The binder covers a largely nonpolar face of the target, where neighbouring strands are flanked by short helical stretches. Valines, isoleucine and phenylalanines supply most of the grip, and scattered arginines, lysines and an aspartate add charge. The target is a DUF424 family protein from Infirmifilum, possibly only one domain of it. The binder is a 63-residue minibinder: two strands, a long loop and a helix. Nothing described here was made or tested in a laboratory; the structures and the effects on binding are all computed.

Target sequence: MRRIAVKVHTSGQYTLLAMCDEDLLGKEVNHGRVRVKFTEGFFGDNLLDPDSPELDAMLARADSITAFGRTCVERLARTFPSVSEAMIEVGGIPHVQIFKVPFE
Starting binder: GYVLSRQGDNPVVIFKNPFEDIFNSDEFEGTEEELIEYAVRRSAEIFEEARRIVREYLRRNPQ

The predicted pose of the binder on its target:
């Protein structure tokens, strides 16, 4: 079963959850002028099942989410239905950036 | 562009453009740690743009 890599990054009070499909780790893709290297330093070495309660908790706590890969994007679409409309492909890889903006 | 949506009562902004400023290694030189720090800072700046988008939307669509 395909797993996902995850890592939480912080800057002050802001949190970013970086996630990518397991099979992307160690690879790189290009799309126009954009180059993405799928490093453990940014996307993490913590591998989770997409249905893991740990992932649920990380998604709930993050201010924003940056995701690459079909498994990641499909999982996110279940929580954020607009992902299906908003996702793009970067070098043939499904990608989405989600920013959760609280009312207050 | 972007898509403005909801999760429960909270607005969610989803940008349709690639993360150009965060992942373009041809335009950034530094250690992996420096690149990651830059990526997180850029993400935080985009988050502030998302907050501005939501504030303007709410101003036009009061409840």

In the starting model, the binder's second strand ran alongside the target strand holding Phe99 and Val101, with backbone hydrogen bonds from Pro11 and Val13. Binder Ile14 sat among target Ser82, Val83, Ala86 and Ile98. In the loop, binder Phe23 filled a pocket lined by target Val36, Phe42, Thr66 and Phe68, while Asp26 and Glu27 formed salt bridges with target Arg35 and Arg33. On the helix, Phe47 reached target Tyr14, Asp63 and Phe99. This design was the first template.

The first variant was S5H + N10W, one replacement on each binder strand. The calculation put it level with the template, which stayed in place. His5 kept the hydrogen bond that Ser5 had made to target Ser82, and Trp10 lay against target Val101 and Pro102, where Asn10 had made little contact. The added aromatic surface brought no predicted gain, and the contacts don't say why.

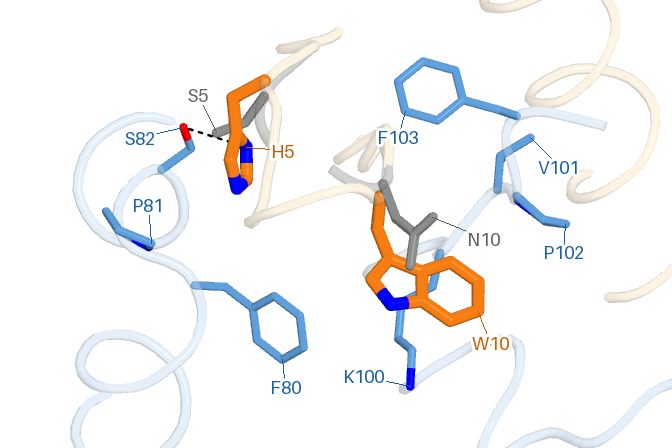
Close-up of S5H and N10W, with the old side chains gray, the new ones orange and target residues including Ser82, Val101 and Pro102 blue. Only one of the repeated predictions is pictured each time, with dashes for its possible hydrogen bonds; some don't hold up in repeat predictions, and the text doesn't count them.

Next came N24L + R51L, in the loop and on the helix. This variant was disfavored by the calculation, so the template was kept. Leu24 touched target Val34 and Val36, and Leu51 still met Val101 as Arg51 had. Since contact was kept or gained at both positions, the contacts leave the result unexplained.

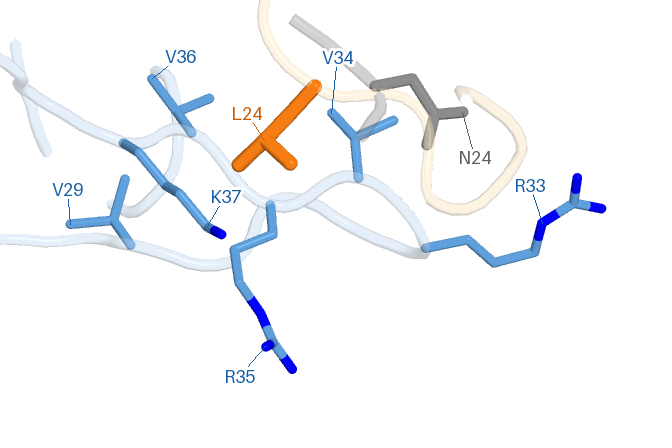
Close-up of N24L near target Val34, Arg35 and Val36.

The variant Q7D + F23Y + E32Q touched the first strand, the loop and the helix. It was predicted to destabilize the complex, and the template did not change. Asp7 still met target Phe80, and Gln32 gained a hydrogen bond to Thr39. Tyr23, however, touched only Phe42 and Phe43, losing Val36, Thr66 and Phe68. A polar hydroxyl may suit that greasy pocket poorly, though three replacements were made at once.

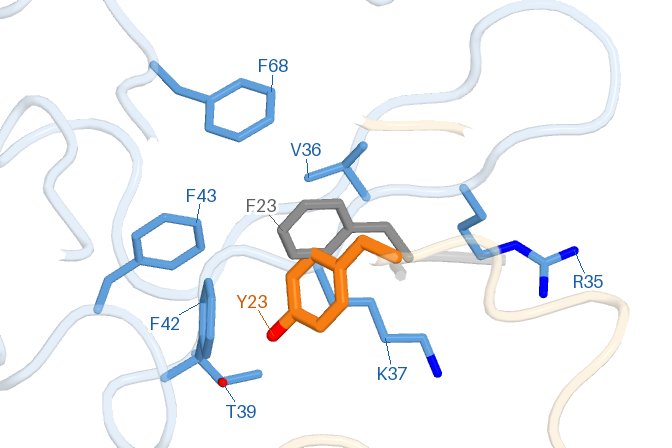
Close-up of F23Y, with target Val36, Phe42, Phe43 and Phe68 among the residues drawn.

F23D changed that loop position alone. The modelled interface deteriorated, and the template stood. Asp23 made almost no contact with the target, and the neighbouring salt bridges from Asp26 and Glu27 to Arg35 and Arg33 disappeared. The likely reason is that a charged side chain is a poor substitute for an aromatic one in a nonpolar pocket.

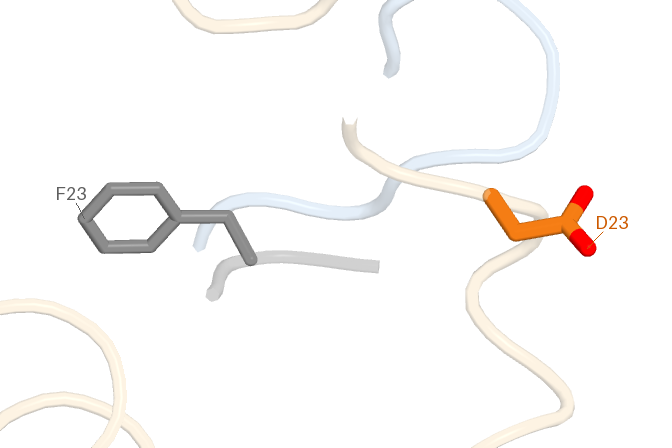
Close-up of F23D, with the old binder laid onto the new pose and no target residue close enough to be drawn.

K16P + F47K paired a loop replacement with one on the helix. The calculation disfavored it, and the template was retained. Pro16 exchanged target Ala86 for Ile88. Lys47 gained a salt bridge with Asp63 and a hydrogen bond to the backbone of Lys100, while still touching Tyr14 and Phe99. These polar gains may not have repaid the loss of aromatic surface, but K16P could equally be responsible.

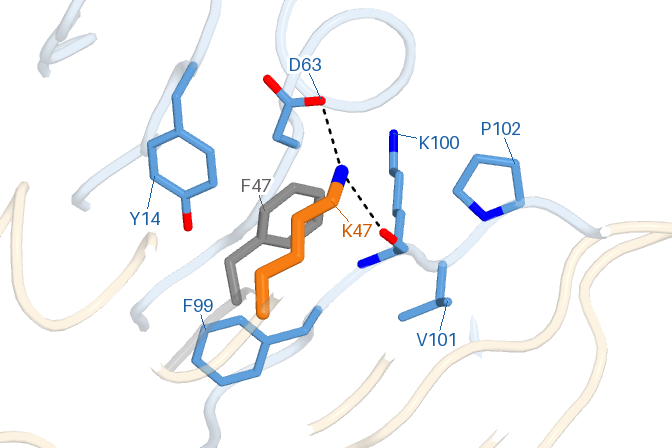
Close-up of F47K, with target Tyr14, Asp63, Phe99 and Lys100 among the residues drawn.

N10D + F19P + A44S changed the second strand, the loop and the helix. This variant was predicted to stabilize the complex and became the new template. Asp10 touched target Pro102, and Ser44 stayed against Tyr14 as Ala44 had. Pro19 left Gln97 for Val90 and His95, a move that may have helped by placing a nonpolar ring beside a valine. The three effects cannot be separated here.

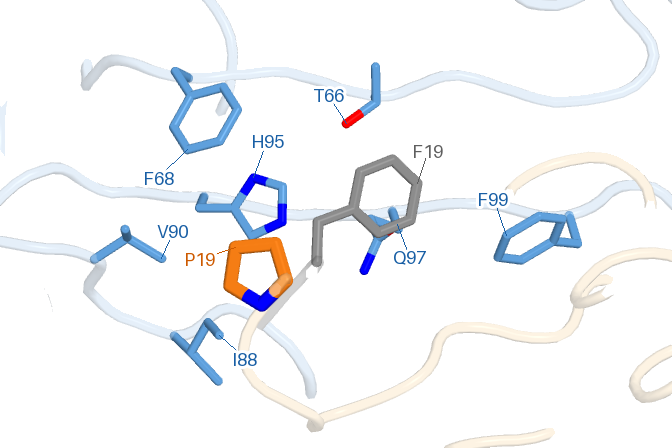
Close-up of F19P, with target Val90, His95 and Gln97 among the residues drawn.

P19F + S25T put phenylalanine back at position 19 and changed a second loop residue. The calculation saw no real difference, and the template remained. Phe19 returned to target Gln97, giving up Val90 and His95, and Thr25 came only marginally near Arg35. Nothing in these contacts points clearly either way.

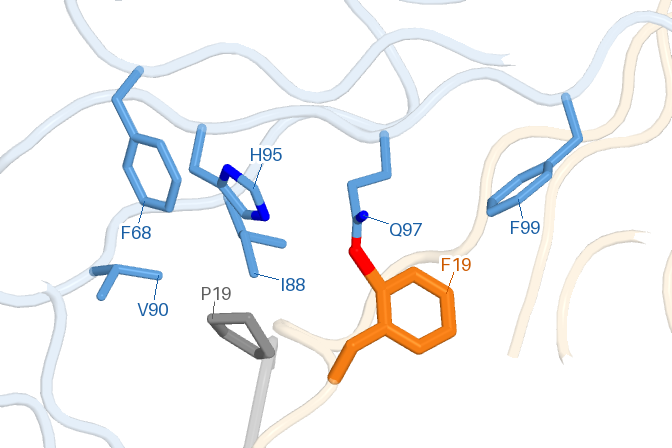
Close-up of P19F from the variant with S25T, with target Val90, His95 and Gln97 among the residues drawn.

P19F was then modelled alone. This time the replacement was disfavored, and Pro19 stayed in the template. Phe19 kept target His95 but lost Val90, which is a thin explanation by itself. Alongside the previous variant, the result hints that S25T may offset some of the cost of Phe19.

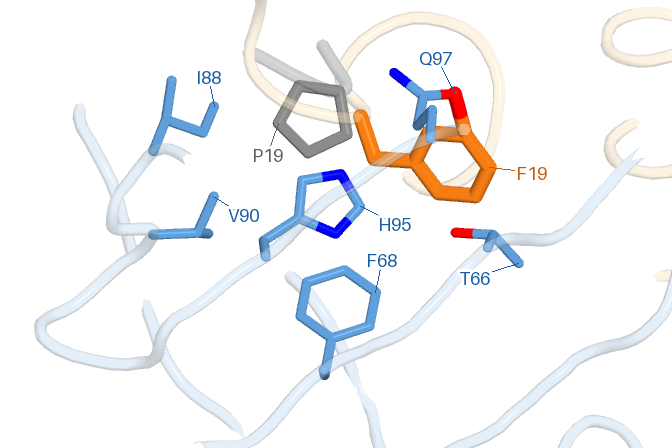
Close-up of P19F as a single replacement, with target Val90, His95 and Gln97 among the residues drawn.

I14P + N24D + V54N spanned the second strand, the loop and the helix. The modelled interface deteriorated, leaving the template as it was. Asp24 gained a salt bridge with target Arg33, and Asn54 a hydrogen bond to the backbone of Pro102. Yet Pro14 lost all of Ile14's contacts, the whole binder shifted, and the backbone hydrogen bonding between Pro11 and Val101 was gone. Proline has no backbone NH to donate, so it often disturbs a strand; that may have contributed here.

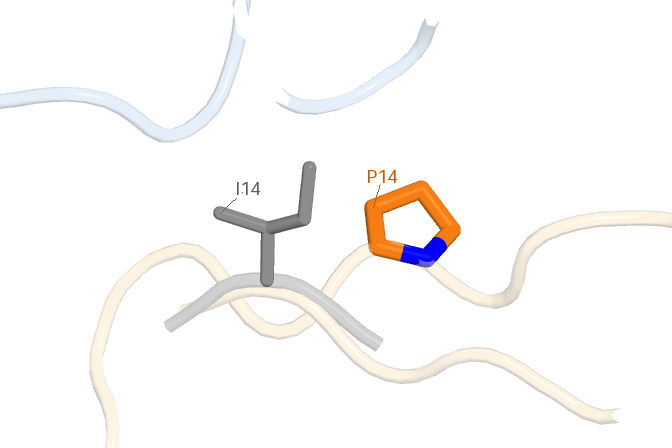
Close-up of I14P, with the old binder laid onto the new pose and no target residue close enough to be drawn.

F15Y + N24D combined a strand replacement with one in the loop. It was predicted to destabilize the complex, and the template held. Tyr15 touched target Phe99 just as Phe15 had, and Asp24 only skirted Arg33 and Val34, this time without a salt bridge. The contacts do not account for the loss.

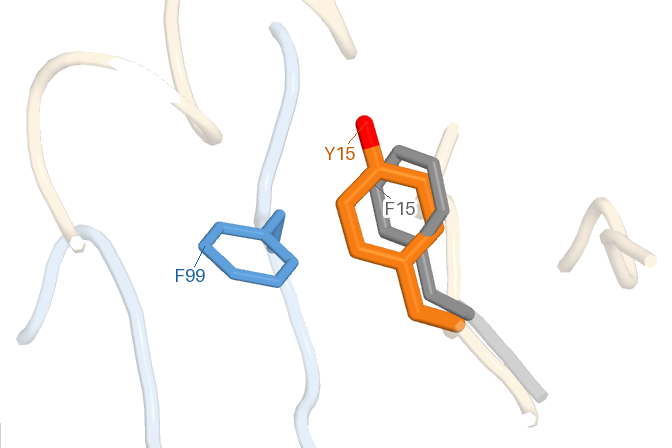
Close-up of F15Y beside target Phe99.

Q7R + F15M + P19Q replaced residues on both strands and in the loop. The calculation ranked the variant below the template, which was kept. Met15 still met target Phe99 and gained backbone hydrogen bonding with Gln97. Arg7 lost Phe80, however, and Gln19 lost Val90 and His95. Less nonpolar contact at those two positions is a plausible cause, though no single replacement can be blamed.

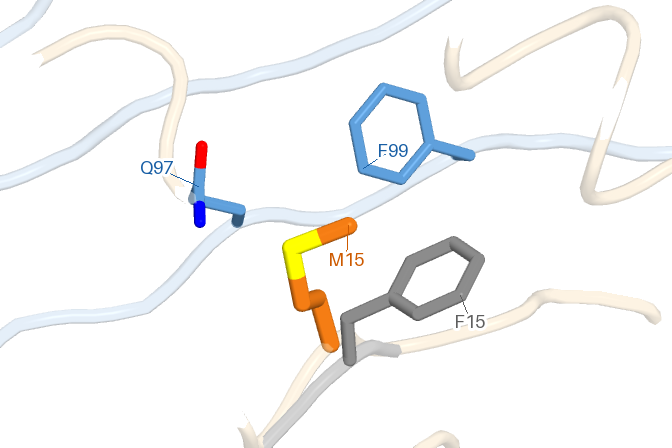
Close-up of F15M beside target Gln97 and Phe99.

P11F was a single replacement on the second strand. It was strongly favored by the calculation, a large improvement, and became the template. Phe11 kept both the backbone hydrogen bonding with target Val101 and the contact with Phe103 that Pro11 had made. Nearby, Asp9 gained backbone hydrogen bonding with Phe103, and Ile14 reached Val96. A larger aromatic side chain beside Phe103 probably suits this nonpolar spot better than proline.

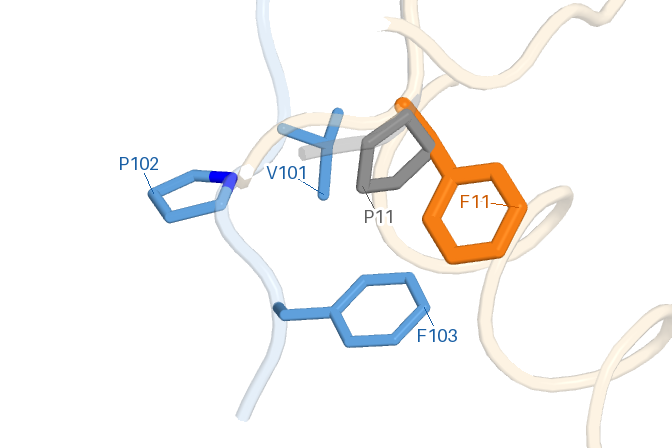
Close-up of P11F beside target Val101, Pro102 and Phe103.

S25T + S44A changed the loop and the helix. The predicted effect was negligible, and the template carried on unchanged. Thr25 touched target Lys37, where Ser25 had come only near Arg35, and Ala44 rested on Tyr14 just as Ser44 had. These are small side chains exchanged for others of similar size, which fits the flat result.

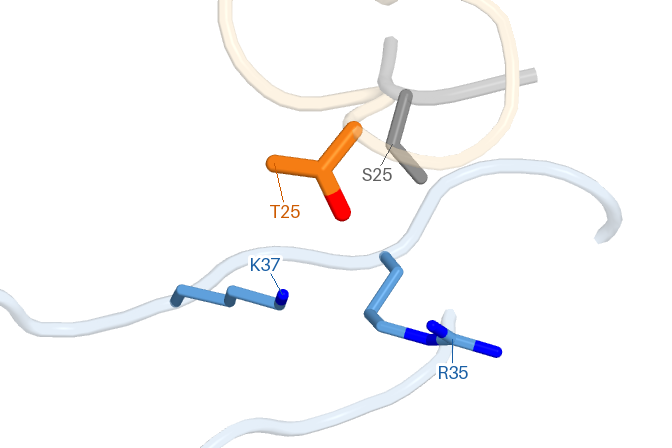
Close-up of S25T near target Arg35 and Lys37.

I14K placed a lysine in the middle of the second strand. It was heavily disfavored, a large predicted loss, and Ile14 stayed in the template. Lys14 hydrogen-bonded to the backbone of target Pro81 and still touched Ser82, Val83, Ala86 and Ile98, but lost Val96. The probable problem is a positive charge set among mostly nonpolar neighbours, which one hydrogen bond would not offset.

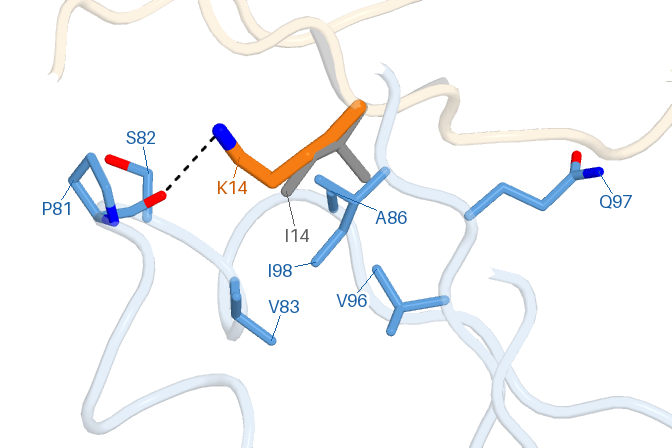
Close-up of I14K, with target Pro81, Ser82, Val83, Ala86 and Ile98 among the residues drawn.

P19F + S25T, both in the loop, was modelled again, now with Phe11 present. Once more it came out level, so the template was not replaced. Pro19 had been touching only target Gln97; Phe19 reached His31, Val34, Val36, Val90 and His95, and Thr25 hydrogen-bonded to the backbone of Arg35. More contact did not bring a predicted improvement, and the model gives no clear reason.

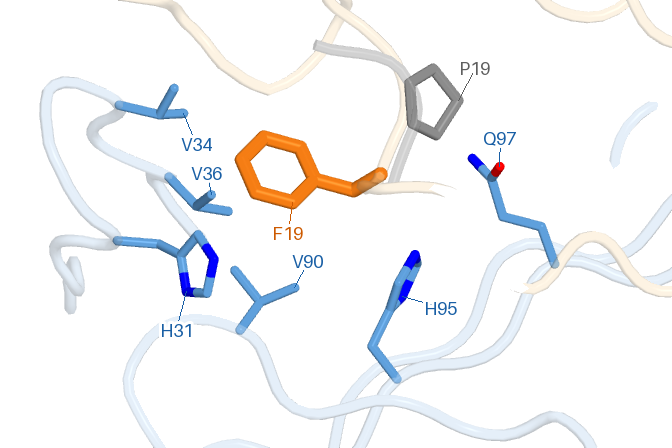
Close-up of P19F from the variant with S25T, with target His31, Val34, Val36, Val90 and His95 among the residues drawn.

F11Y + S44A paired a strand replacement with one on the helix. The calculation found the variant equivalent to the template, which stayed. Tyr11 preserved the backbone hydrogen bonding with target Val101 and the contact with Phe103, and Ala44 again met Tyr14. An aromatic ring at position 11 seems to be what matters, with or without a hydroxyl.

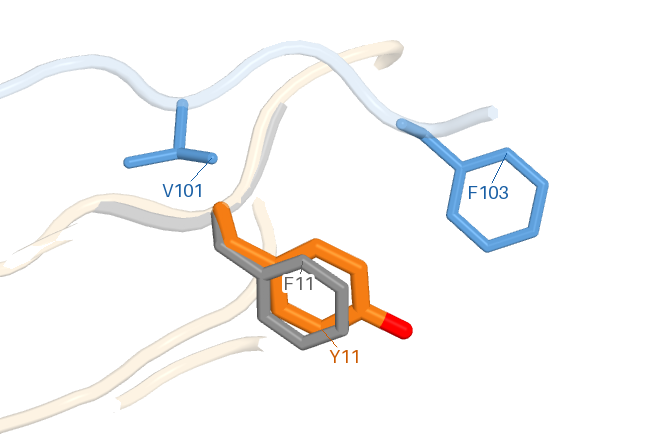
Close-up of F11Y beside target Val101 and Phe103.

S25T + L35Q changed the loop and the start of the helix. This variant was favored by the calculation and became the template. Thr25 lay against target Val34, Arg35 and Val36, and Gln35 hydrogen-bonded to Lys37, where Leu35 had made no steady contact. Binder Phe23 gained Val90 but lost Phe42. A polar side chain near a lysine is a sensible match, although the two contributions were not separated.

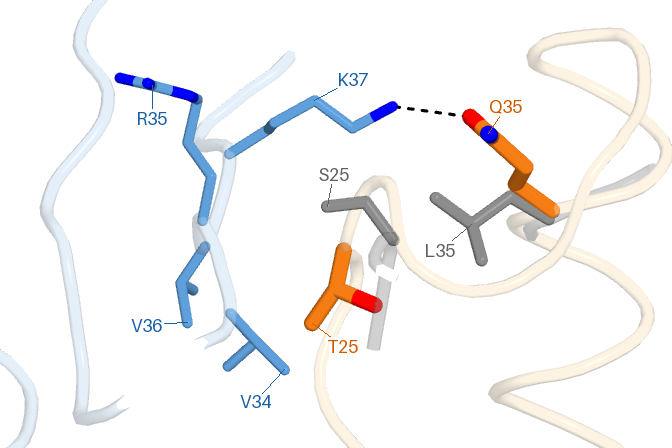
Close-up of S25T and L35Q near target Val34, Arg35, Val36 and Lys37, with the old binder laid onto the new pose.

G8I altered the turn between the binder's strands. It made no appreciable difference to the prediction, and the template was left alone. Ile8 came only near target Phe103. Asp10 gained contact with Lys100 and Val101, but Gln7 lost Phe80 and Asp26 lost its hydrogen bonds to the backbone of Arg35. These opposing changes may roughly cancel.

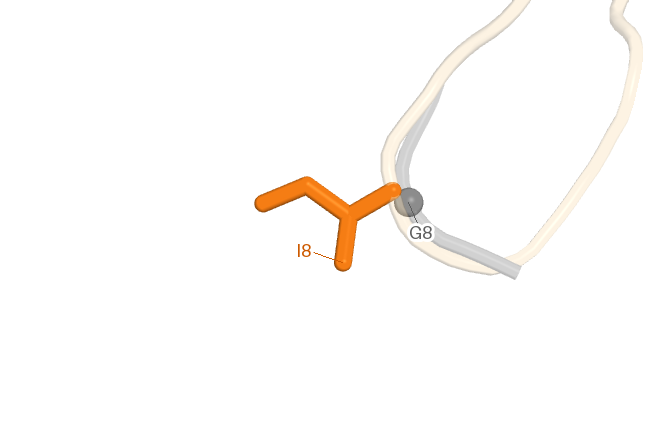
Close-up of G8I, with no target residue close enough to be drawn.

The best design overall was therefore the S25T + L35Q variant, which carries N10D, P11F, F19P, S25T, L35Q and A44S relative to the start. Its predicted advantage over the starting design is large, and its modelled interface is confident.

Final binder: GYVLSRQGDDFVVIFKNPPEDIFNTDEFEGTEEEQIEYAVRRSSEIFEEARRIVREYLRRNPQ

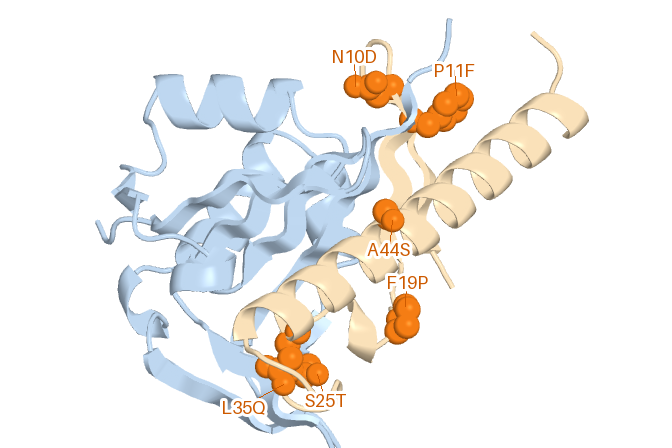
The whole final complex, with the target pale blue, the binder pale orange and the side chains that differ from the start shown as orange spheres.

For this target, the predictions favor a nonpolar core with polar contacts around it. Position 11 wants an aromatic side chain next to target Phe103: phenylalanine far outperformed proline, and tyrosine looked equivalent. Position 14 wants isoleucine among Val83, Ala86, Val96 and Ile98; lysine there was very costly, and proline appeared only in a losing combination. Position 23 wants phenylalanine in the pocket around Val36 and Phe68. Aspartate failed there alone, and tyrosine was in a variant that lost.

Around that core, the predictions favor polar partners for the target's basic strand. Asp26 pairs with Arg35, and Gln35 with Lys37, though the gain from Gln35 came together with Thr25. Position 19 is less settled: proline beat phenylalanine in the direct comparison, but the two were level when Thr25 accompanied phenylalanine. Serine and alanine at position 44 looked interchangeable against Tyr14.

The main thing to avoid is a charge in the nonpolar spots at positions 14 and 23. Replacements of Gln7, Phe15, Asn24 and Phe47 appeared only in losing combinations, so keeping the original residues is the cautious choice, not a proven rule. A new hydrogen bond or salt bridge did not reliably make up for disturbing the core.